Tuning an antibody fragment against a helix-turn-helix protein

Our target is an HTH cro/C1-type domain-containing protein from Gammaproteobacteria, and the sequence we use may be just one domain of it. The site is a patch of helices and connecting loops that mixes aromatic, polar and charged side chains.

Here is the target: MNEIAEVLGKKIKLLRIEKDFTQLDLSFNAGINRTYLGKIERGEVNLTIDKLNNIANALGCKPSDILAAVGM

And here is the starting binder, an antibody Fv: VH: EVQLVESGGGLVQPGGSLRLSCAASGFTLSSSFIHWVRQAPGKGLEWVAGIYPKRSFTYYADSVKGRFTISADTSKNTAYLQMNSLRAEDTAVYYCARLDLDLPWTFDYWGQGTLVTVSS VL: DIQMTQSPSSLSASVGDRVTITCRASQFDPDTYVAWYQQKPGKAPKLLIYGTSNLQSGVPSRFSGSGSGTDFTLTISSLQPEDFATYYCQQHNGNIYTFGQGTKVEIK

Predicted complex (target, then binder):
Amino acid sequence: MNEIAEVLGKKIKLLRIEKDFTQLDLSFNAGINRTYLGKIERGEVNLTIDKLNNIANALGCKPSDILAAVGM
Amino acid sequence: EVQLVESGGGLVQPGGSLRLSCAASGFTLSSSFIHWVRQAPGKGLEWVAGIYPKRSFTYYADSVKGRFTISADTSKNTAYLQMNSLRAEDTAVYYCARLDLDLPWTFDYWGQGTLVTVSS
Amino acid sequence: DIQMTQSPSSLSASVGDRVTITCRASQFDPDTYVAWYQQKPGKAPKLLIYGTSNLQSGVPSRFSGSGSGTDFTLTISSLQPEDFATYYCQQHNGNIYTFGQGTKVEIK
Repeated sequence: MNEIAEVLGKKIKLLRIEKDFTQLDLSFNAGINRTYLGKIERGEVNLTIDKLNNIANALGCKPSDILAAVGM
Repeated sequence: EVQLVESGGGLVQPGGSLRLSCAASGFTLSSSFIHWVRQAPGKGLEWVAGIYPKRSFTYYADSVKGRFTISADTSKNTAYLQMNSLRAEDTAVYYCARLDLDLPWTFDYWGQGTLVTVSS
Repeated sequence: DIQMTQSPSSLSASVGDRVTITCRASQFDPDTYVAWYQQKPGKAPKLLIYGTSNLQSGVPSRFSGSGSGTDFTLTISSLQPEDFATYYCQQHNGNIYTFGQGTKVEIK
């Protein structure tokens, strides 16, 4: 739980930074509350499949690209 | 004072095109979010499209996707809705509305609307 | 694809009445916040409640919002003459915004 959430959150943050997105930019584009995105990136919440898909779309990638960080 | 003024509405035939404008004052469009919400006569509110001008992110309701294009000219502090392939069901008062930066899912300021009528 | 269903579609009430309007989302979303708007004939909508339960600045305290999950409520504790209007709830999902169909509050 905690380890998986931390790996996914770190990957999301890295992809966001590569796009030169602020948390506001990503949260708006993904349709996610900005505070909740902060928790996601810090691994403090379990990311739902719906939110993962929205984040991936906002980052211009597939959910599988983010999930690859887990178990890689 | 925050103000939004819509213009460009009118009568157009089915299949026609029309461009709506939303002139903003009292805030900078480049640091805000602008949406279009329409209301058919005697009906409820329907979200149409939104733009985040800082990043040029655009979003559309399924009912208008492929036919409508939202854009912004930050130098004129104005957002636009280009409406193509218009249908009778697009007849509505079109409002532009600002999305609150502190609560980005809430429309805190609205214009008074511009009427679009699609009829033969 | 989340739909918002308001209940009732219309109601008649007297000044001083307590009025409750409900809004139901078709799907649960843990990140859901609901806004409530008031619209008078020929006027643009006006924001009343944001973030499900927060009162917008300048809105009288007789308005309140509550709810969680899929069920959300707007309450007017003591209806005033200026409150006869149509009320809309609104939510979002992935940058898609959905309004309820509206509730018309009329004088009895």

Binder residues carry the prefix H: for the heavy chain or L: for the light chain, and residues without a prefix belong to the target. Numbering runs sequentially along each chain and follows no antibody scheme. Every structure and binding effect here is computed, and none is measured at the bench.

At the start, the heavy chain gathers around the target's Phe21, Asp25, Phe28 and Asn29, while the light chain reaches Asn33, Lys51 and the backbone of Phe28 and Asn29. We compare each variant with the incumbent, the best design so far, and only a variant that beats it passes its mutations on.

Variant 1. With isoleucine in place of both H:Phe33 and H:Tyr52, the binder is predicted to bind the target worse. In the incumbent, both rings lie against Phe28, and the tyrosine also touches Asp25 and hydrogen-bonds to it. Isoleucine is still hydrophobic, but it has neither a ring nor a hydroxyl. The variant yields no reliable model of the complex, so we cannot see what replaces those contacts or say which mutation is responsible. We keep the starting design.

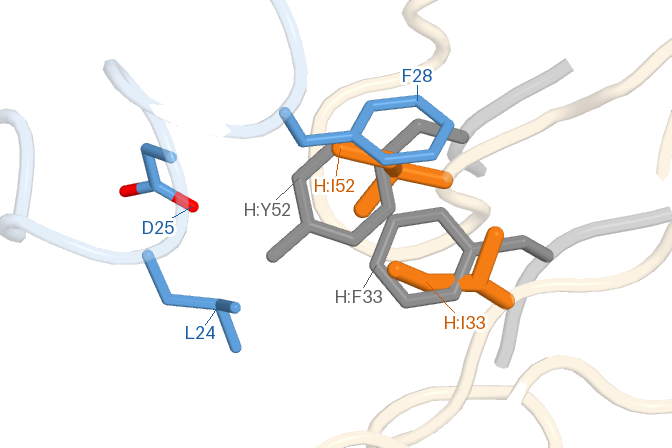
Isoleucine in place of H:Phe33 and H:Tyr52, with old side chains in gray, new ones in orange, and the target's Leu24, Asp25 and Phe28 in blue. Only one of the repeated predictions is pictured each time, with dashes for its possible hydrogen bonds; the discussion ignores those that don't recur across predictions.

Variant 2. Methionine in place of H:Phe57 is expected to lower affinity for the target. This CDR-H2 phenylalanine rests on Phe21 and Asn29. Methionine is similarly greasy but flexible, and it may be a poor substitute for a flat, rigid ring. That is only an inference, because the complex can no longer be modelled with confidence. The phenylalanine stays.

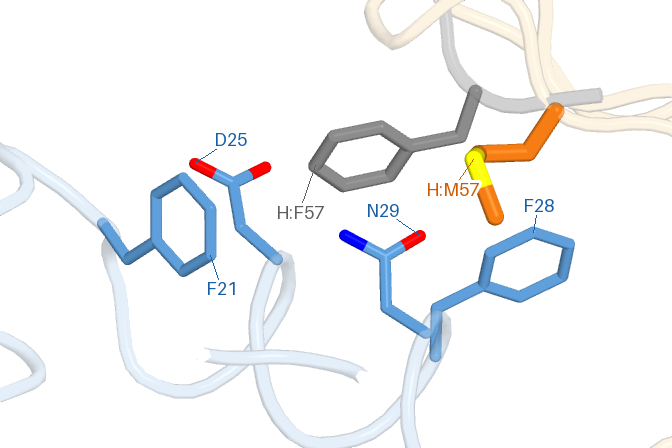
Methionine in place of H:Phe57, beside the target's Phe21, Asp25, Phe28 and Asn29.

Variant 3. The predicted effect of proline in place of L:Gly94 is detrimental. The glycine, in CDR-L3, only grazes Ala30, Gly31 and Asn54, so there is little direct contact to lose. But its neighbour, L:Asn95, hydrogen-bonds to the target's backbone, and a rigid proline could bend the loop away from that arrangement. We have no trustworthy pose to check this against, and the starting design remains the incumbent.

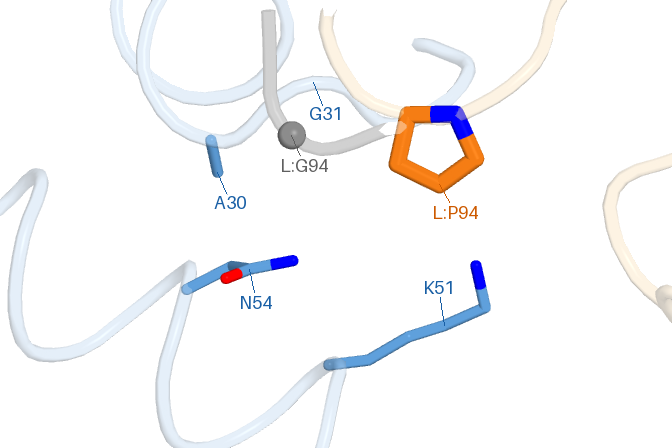
Proline in place of L:Gly94, with the target's Ala30, Gly31, Lys51 and Asn54.

Variant 4. With phenylalanine in place of H:Tyr59 and arginine in place of H:Trp105, the binder is predicted to bind far better. H:Tyr59 hydrogen-bonds to Asn29; without the hydroxyl, the ring settles against Phe28 instead. In CDR-H3, the tryptophan lies across Phe28, Gly31 and Ile32. Arginine keeps the packing on Phe28 and Gly31 and adds hydrogen bonds to the backbone of Ser27 and Ile32. Elsewhere, L:His92 gains a hydrogen bond to Asn33.

Arginine's chemistry makes sense here, since its long stem can lie along a ring while its tip donates hydrogen bonds to exposed carbonyls. Still, the mutations arrive together, so we cannot divide the credit. Both go forward in the new incumbent.

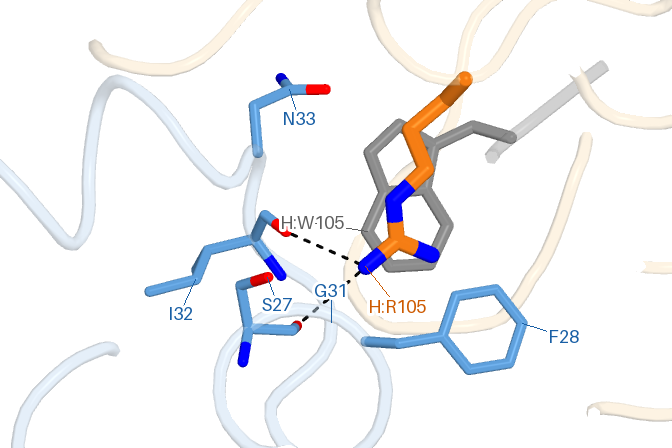
Arginine in place of H:Trp105, with the target's Ser27, Phe28, Gly31, Ile32 and Asn33.

Variant 5. Tyrosine in place of H:Arg105 is expected to weaken binding. Notice that tyrosine also hydrogen-bonds to the backbone of Ser27 and Ile32, and it extends the packing from Phe28 and Gly31 to Ile32 and Asn33. The visible loss is the bond from L:His92 to Asn33. Perhaps a ring crowds that corner, which would fit the bond's absence with tryptophan too, or perhaps the positive charge matters. A broader footprint is no guarantee of a better design, and we keep arginine.

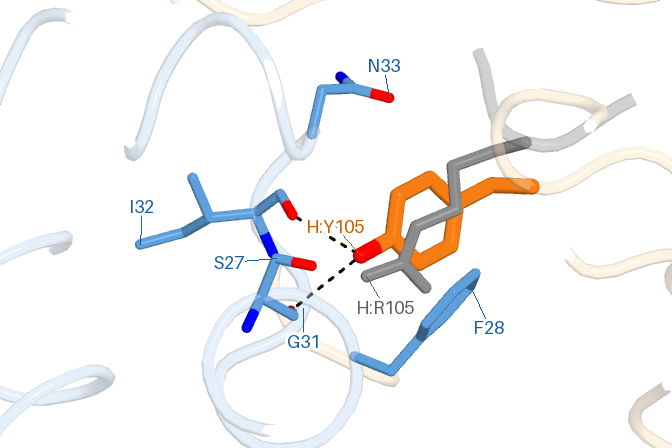
Tyrosine in place of H:Arg105, near the target's Ser27, Phe28, Gly31, Ile32 and Asn33.

Variant 6. For leucine in place of H:Pro104, the computed effect on affinity is unfavourable. Either residue merely brushes Asn33, and the changes turn up elsewhere. H:Leu101 takes over from H:Leu99 against Phe28, and L:His92 loses its hydrogen bond to Asn33. This suggests that the proline helps set the shape of CDR-H3, and so influences contacts it does not make itself. The incumbent stands.

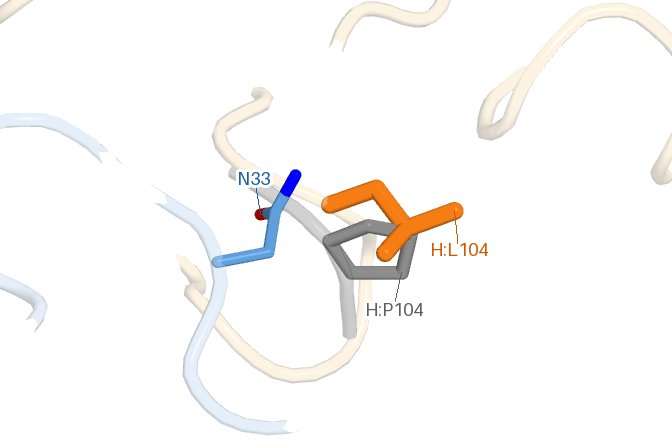
Leucine in place of H:Pro104, beside the target's Asn33.

Variant 7. With isoleucine in place of H:Arg55 and tyrosine in place of H:Phe59, the binder plausibly binds worse, by our prediction. The arginine forms a salt bridge with Asp25, hydrogen-bonds to the backbone of Asp20, and packs against Phe21 and Asp25. Isoleucine, short and uncharged, holds no lasting contact. The restored tyrosine gives up the packing on Phe28 and only skims Asn29, while L:Asn95 loses its bond to the Asn29 backbone. Removing a positive charge from this acidic patch is a likely cost, though either mutation could contribute. Neither is kept.

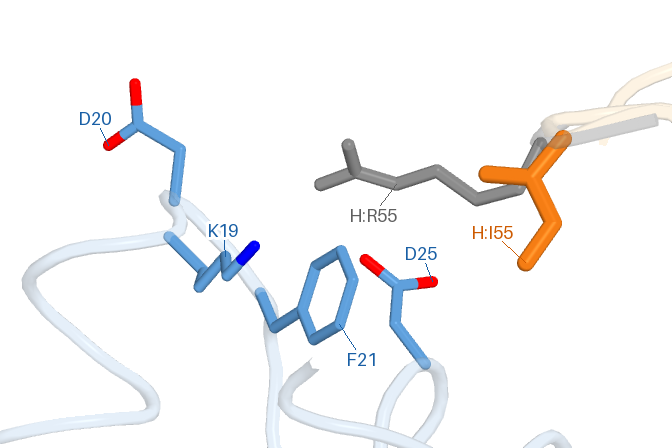
Isoleucine in place of H:Arg55, with the target's Lys19, Asp20, Phe21 and Asp25.

Variant 8. Glutamate in place of H:Phe59, together with methionine in place of L:Asp29, is expected to reduce affinity. The first removes a ring from Phe28, the second removes a salt bridge to Lys51, and neither newcomer finds a stable partner. H:Leu99 and H:Arg105 also slip off Phe28, and L:Asp31 loses its bond to the Asn33 backbone. New packing by H:Leu101 on Phe28 and H:Pro104 on Asn33 apparently fails to compensate. We have put charge beside a hydrophobic ring and grease beside a charge, and we cannot tell which costs more. Both are dropped.

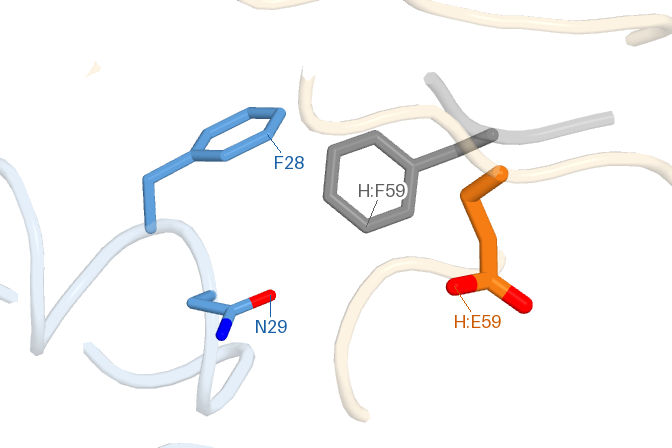
Glutamate in place of H:Phe59, beside the target's Phe28 and Asn29.

Variant 9. The predicted effect of phenylalanine in place of L:Asp31 is severely detrimental. In the incumbent, this CDR-L1 aspartate hydrogen-bonds to both the side chain and the backbone of Asn33, with its own backbone taking part, and it nestles against Asn33 and Tyr36. Phenylalanine is much larger, and its ring cannot stand in for a carboxylate. No dependable pose emerges, but the likely reading is that this spot needs a compact hydrogen-bond acceptor. The aspartate stays.

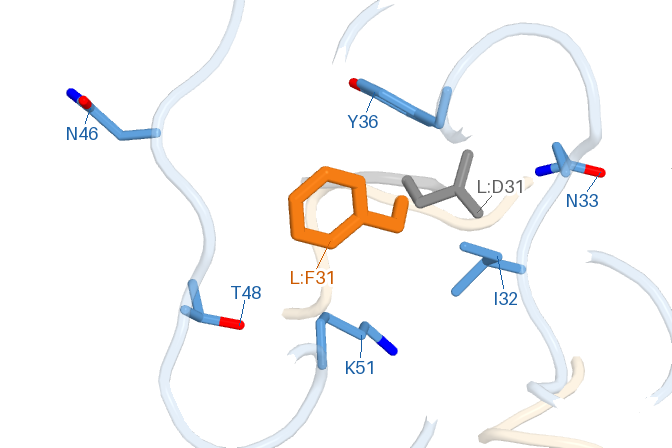
Phenylalanine in place of L:Asp31, among target residues including Ile32, Asn33, Tyr36 and Lys51.

Variant 10. With phenylalanine in place of H:Tyr52 and valine in place of H:Pro104, the modelled binding is weaker. Stripped of its hydroxyl, the ring at H:52 keeps Phe28 but loses both its hydrogen bond and its packing with Asp25. Valine, like proline, hardly reaches Asn33. As in variant 6, H:Leu101 replaces H:Leu99 on Phe28 and the L:His92 bond to Asn33 disappears. That repetition supports a shaping role for the proline, but leaves the hydroxyl's own worth unresolved. We keep the incumbent.

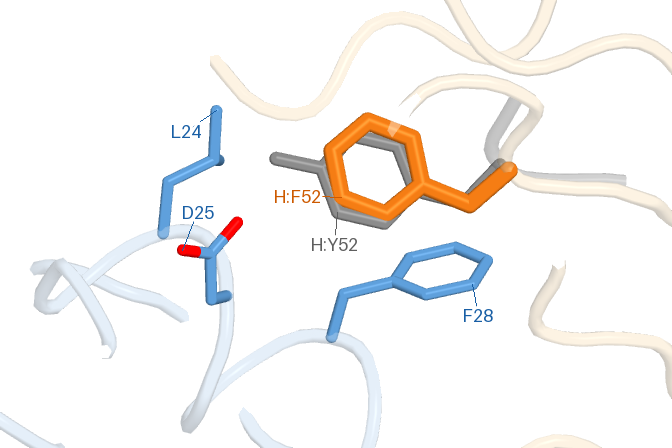
Phenylalanine in place of H:Tyr52, with the target's Leu24, Asp25 and Phe28.

Variant 11. Serine in place of H:Phe33 is expected to raise affinity by a large margin. In the incumbent, this CDR-H1 phenylalanine packs against Leu24 and Phe28. Serine touches only Phe28, but now H:Tyr52 reaches Leu24 and H:Leu101 meets Phe28. We can infer that the large ring was keeping its neighbours from settling onto the target. The H:Leu101 contact cannot be the whole explanation, since it also appears in variants that fare worse. Nor does variant 1 contradict this, as it used the bulkier isoleucine and removed H:Tyr52 as well. This single mutation earns the credit and joins the incumbent.

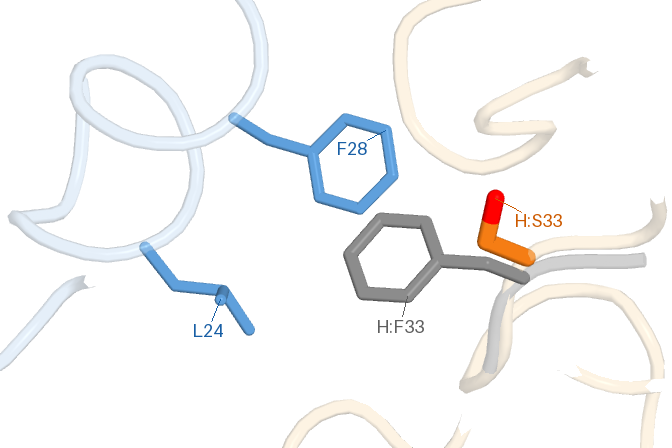
Serine in place of H:Phe33, beside the target's Leu24 and Phe28.

Variant 12. For valine in place of H:Arg105, the computed effect is strongly detrimental. Arginine's hydrogen bonds to the backbone of Ser27 and Ile32 vanish, along with its packing on Phe28 and Gly31, and valine manages only a glancing touch on Asn33. H:Tyr52 also leaves Leu24, and L:His92 leaves Ile32. Set beside tyrosine's milder setback, this suggests that the position needs reach and a hydrogen-bond donor, with arginine the best fit among those tried. Arginine stays.

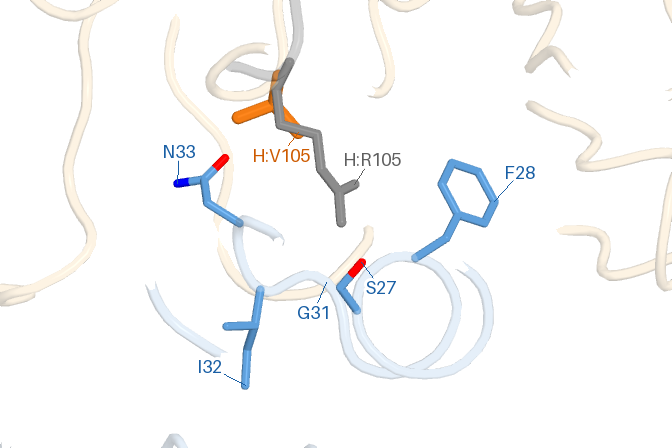
Valine in place of H:Arg105, with the target's Ser27, Phe28, Gly31, Ile32 and Asn33.

Variant 13. With alanine in place of L:Gly94 and proline in place of L:Asn95, the binder is predicted to hold the target less well. Alanine turns glycine's faint touch on Gly31 into real packing. But the asparagine's hydrogen bonds to the backbone of Phe28 and Asn29 are gone, and proline, which cannot donate any, only grazes Gly31. L:His92 also loses its packing on Ile32. The lost bonds are a plausible cause, although replacing glycine may strain the loop too. Neither mutation goes forward.

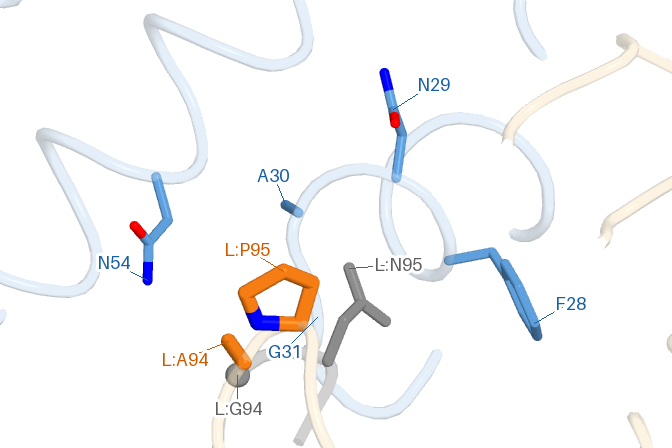
Alanine in place of L:Gly94 and proline in place of L:Asn95, near the target's Phe28, Asn29, Ala30, Gly31 and Asn54.

Variant 14. Asparagine in place of H:Phe57, with tyrosine in place of H:Phe59, is expected to lower affinity sharply. The asparagine trades packing on Phe21 and Asn29 for a hydrogen bond to Asn29. The tyrosine trades packing on Phe28 for a hydrogen bond to its backbone. Meanwhile, L:Asn95 loses its bond to the Asn29 backbone, as it did with this tyrosine in variant 7. Polar groups pay to shed their water, so these new bonds probably cannot make up for uncovering the target's rings. The incumbent is unchanged.

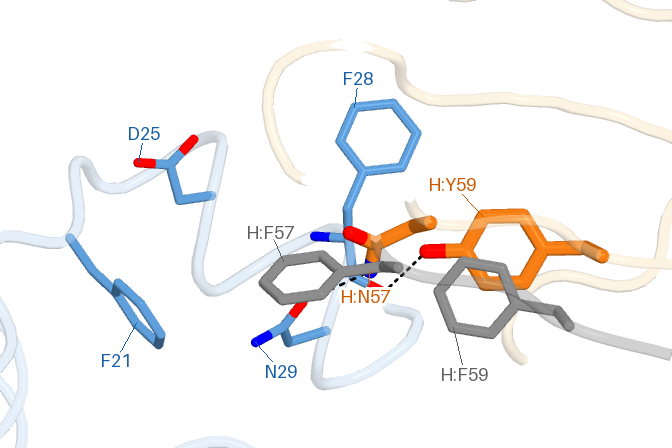
Asparagine in place of H:Phe57 and tyrosine in place of H:Phe59, with the target's Phe21, Asp25, Phe28 and Asn29.

Variant 15. The predicted effect of tyrosine in place of H:Phe57 and serine in place of L:Asp31 is detrimental. The tyrosine keeps Asn29 but shifts from Phe21 to Phe28. Serine still packs on Tyr36 and bonds to Asn33 through its own backbone, but loses the aspartate's other interactions with Asn33. Further off, H:Arg105 leaves Gly31, L:His92 leaves Ile32, and L:Asn95 loses its bond to the Asn29 backbone. Both mutations look mild and both give up contacts, so we cannot single out either, and we keep neither.

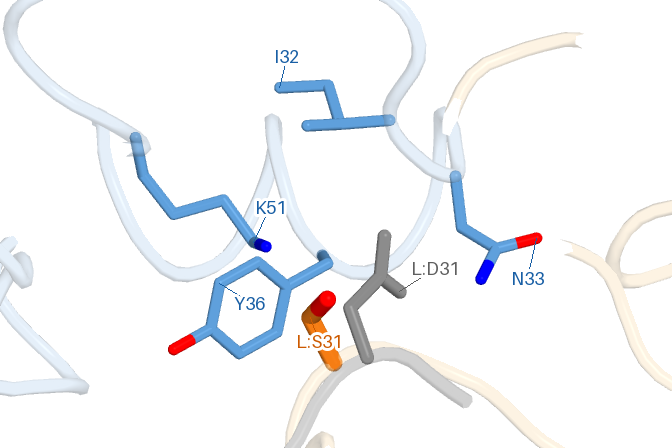
Serine in place of L:Asp31, with the target's Ile32, Asn33, Tyr36 and Lys51.

The best design overall is therefore variant 11, which carries serine in place of H:Phe33, phenylalanine in place of H:Tyr59 and arginine in place of H:Trp105, with the light chain unchanged. It is predicted to bind far better than the starting design, though its modelled interface is only moderately confident.

Here is its sequence: VH: EVQLVESGGGLVQPGGSLRLSCAASGFTLSSSSIHWVRQAPGKGLEWVAGIYPKRSFTFYADSVKGRFTISADTSKNTAYLQMNSLRAEDTAVYYCARLDLDLPRTFDYWGQGTLVTVSS VL: DIQMTQSPSSLSASVGDRVTITCRASQFDPDTYVAWYQQKPGKAPKLLIYGTSNLQSGVPSRFSGSGSGTDFTLTISSLQPEDFATYYCQQHNGNIYTFGQGTKVEIK

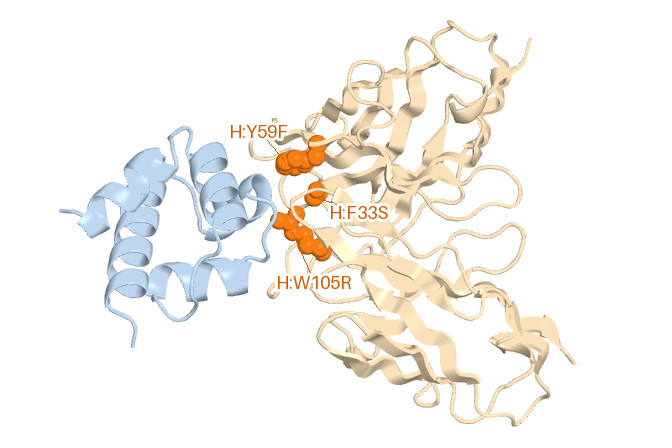
The whole final complex, with the target in pale blue, the binder in pale orange, and the side chains that differ from the start as orange spheres.

So what does this target want from a binder? The predictions favour a snug, largely hydrophobic wrap around Phe28, built from H:Tyr52, H:Phe59, H:Leu101 and the stem of H:Arg105, with a small residue at H:33 apparently making room. They favour phenylalanine at H:57, against Phe21, and arginine at H:105, reaching the backbone of Ser27 and Ile32. Around Asn33 they favour a compact acceptor, L:Asp31, supported by L:His92.

At the rim, the favoured design matches charge with opposite charge: H:Lys54 and H:Arg55 face Asp25, H:Asp102 faces Arg34, and L:Asp29 faces Lys51. It also keeps the hydrogen bonds from H:Tyr52 to Asp25 and from L:Asn95 to the target's backbone. None of these is tested alone, and neither is H:Phe59, so that advice is less certain.

The predictions discourage a large ring at L:31 or H:33, a short hydrophobic side chain at H:105 and, more tentatively, polar replacements at H:57 and H:59. They also discourage disturbing H:Pro104 or L:Gly94, which scarcely touch the target but seem to shape the loops that do.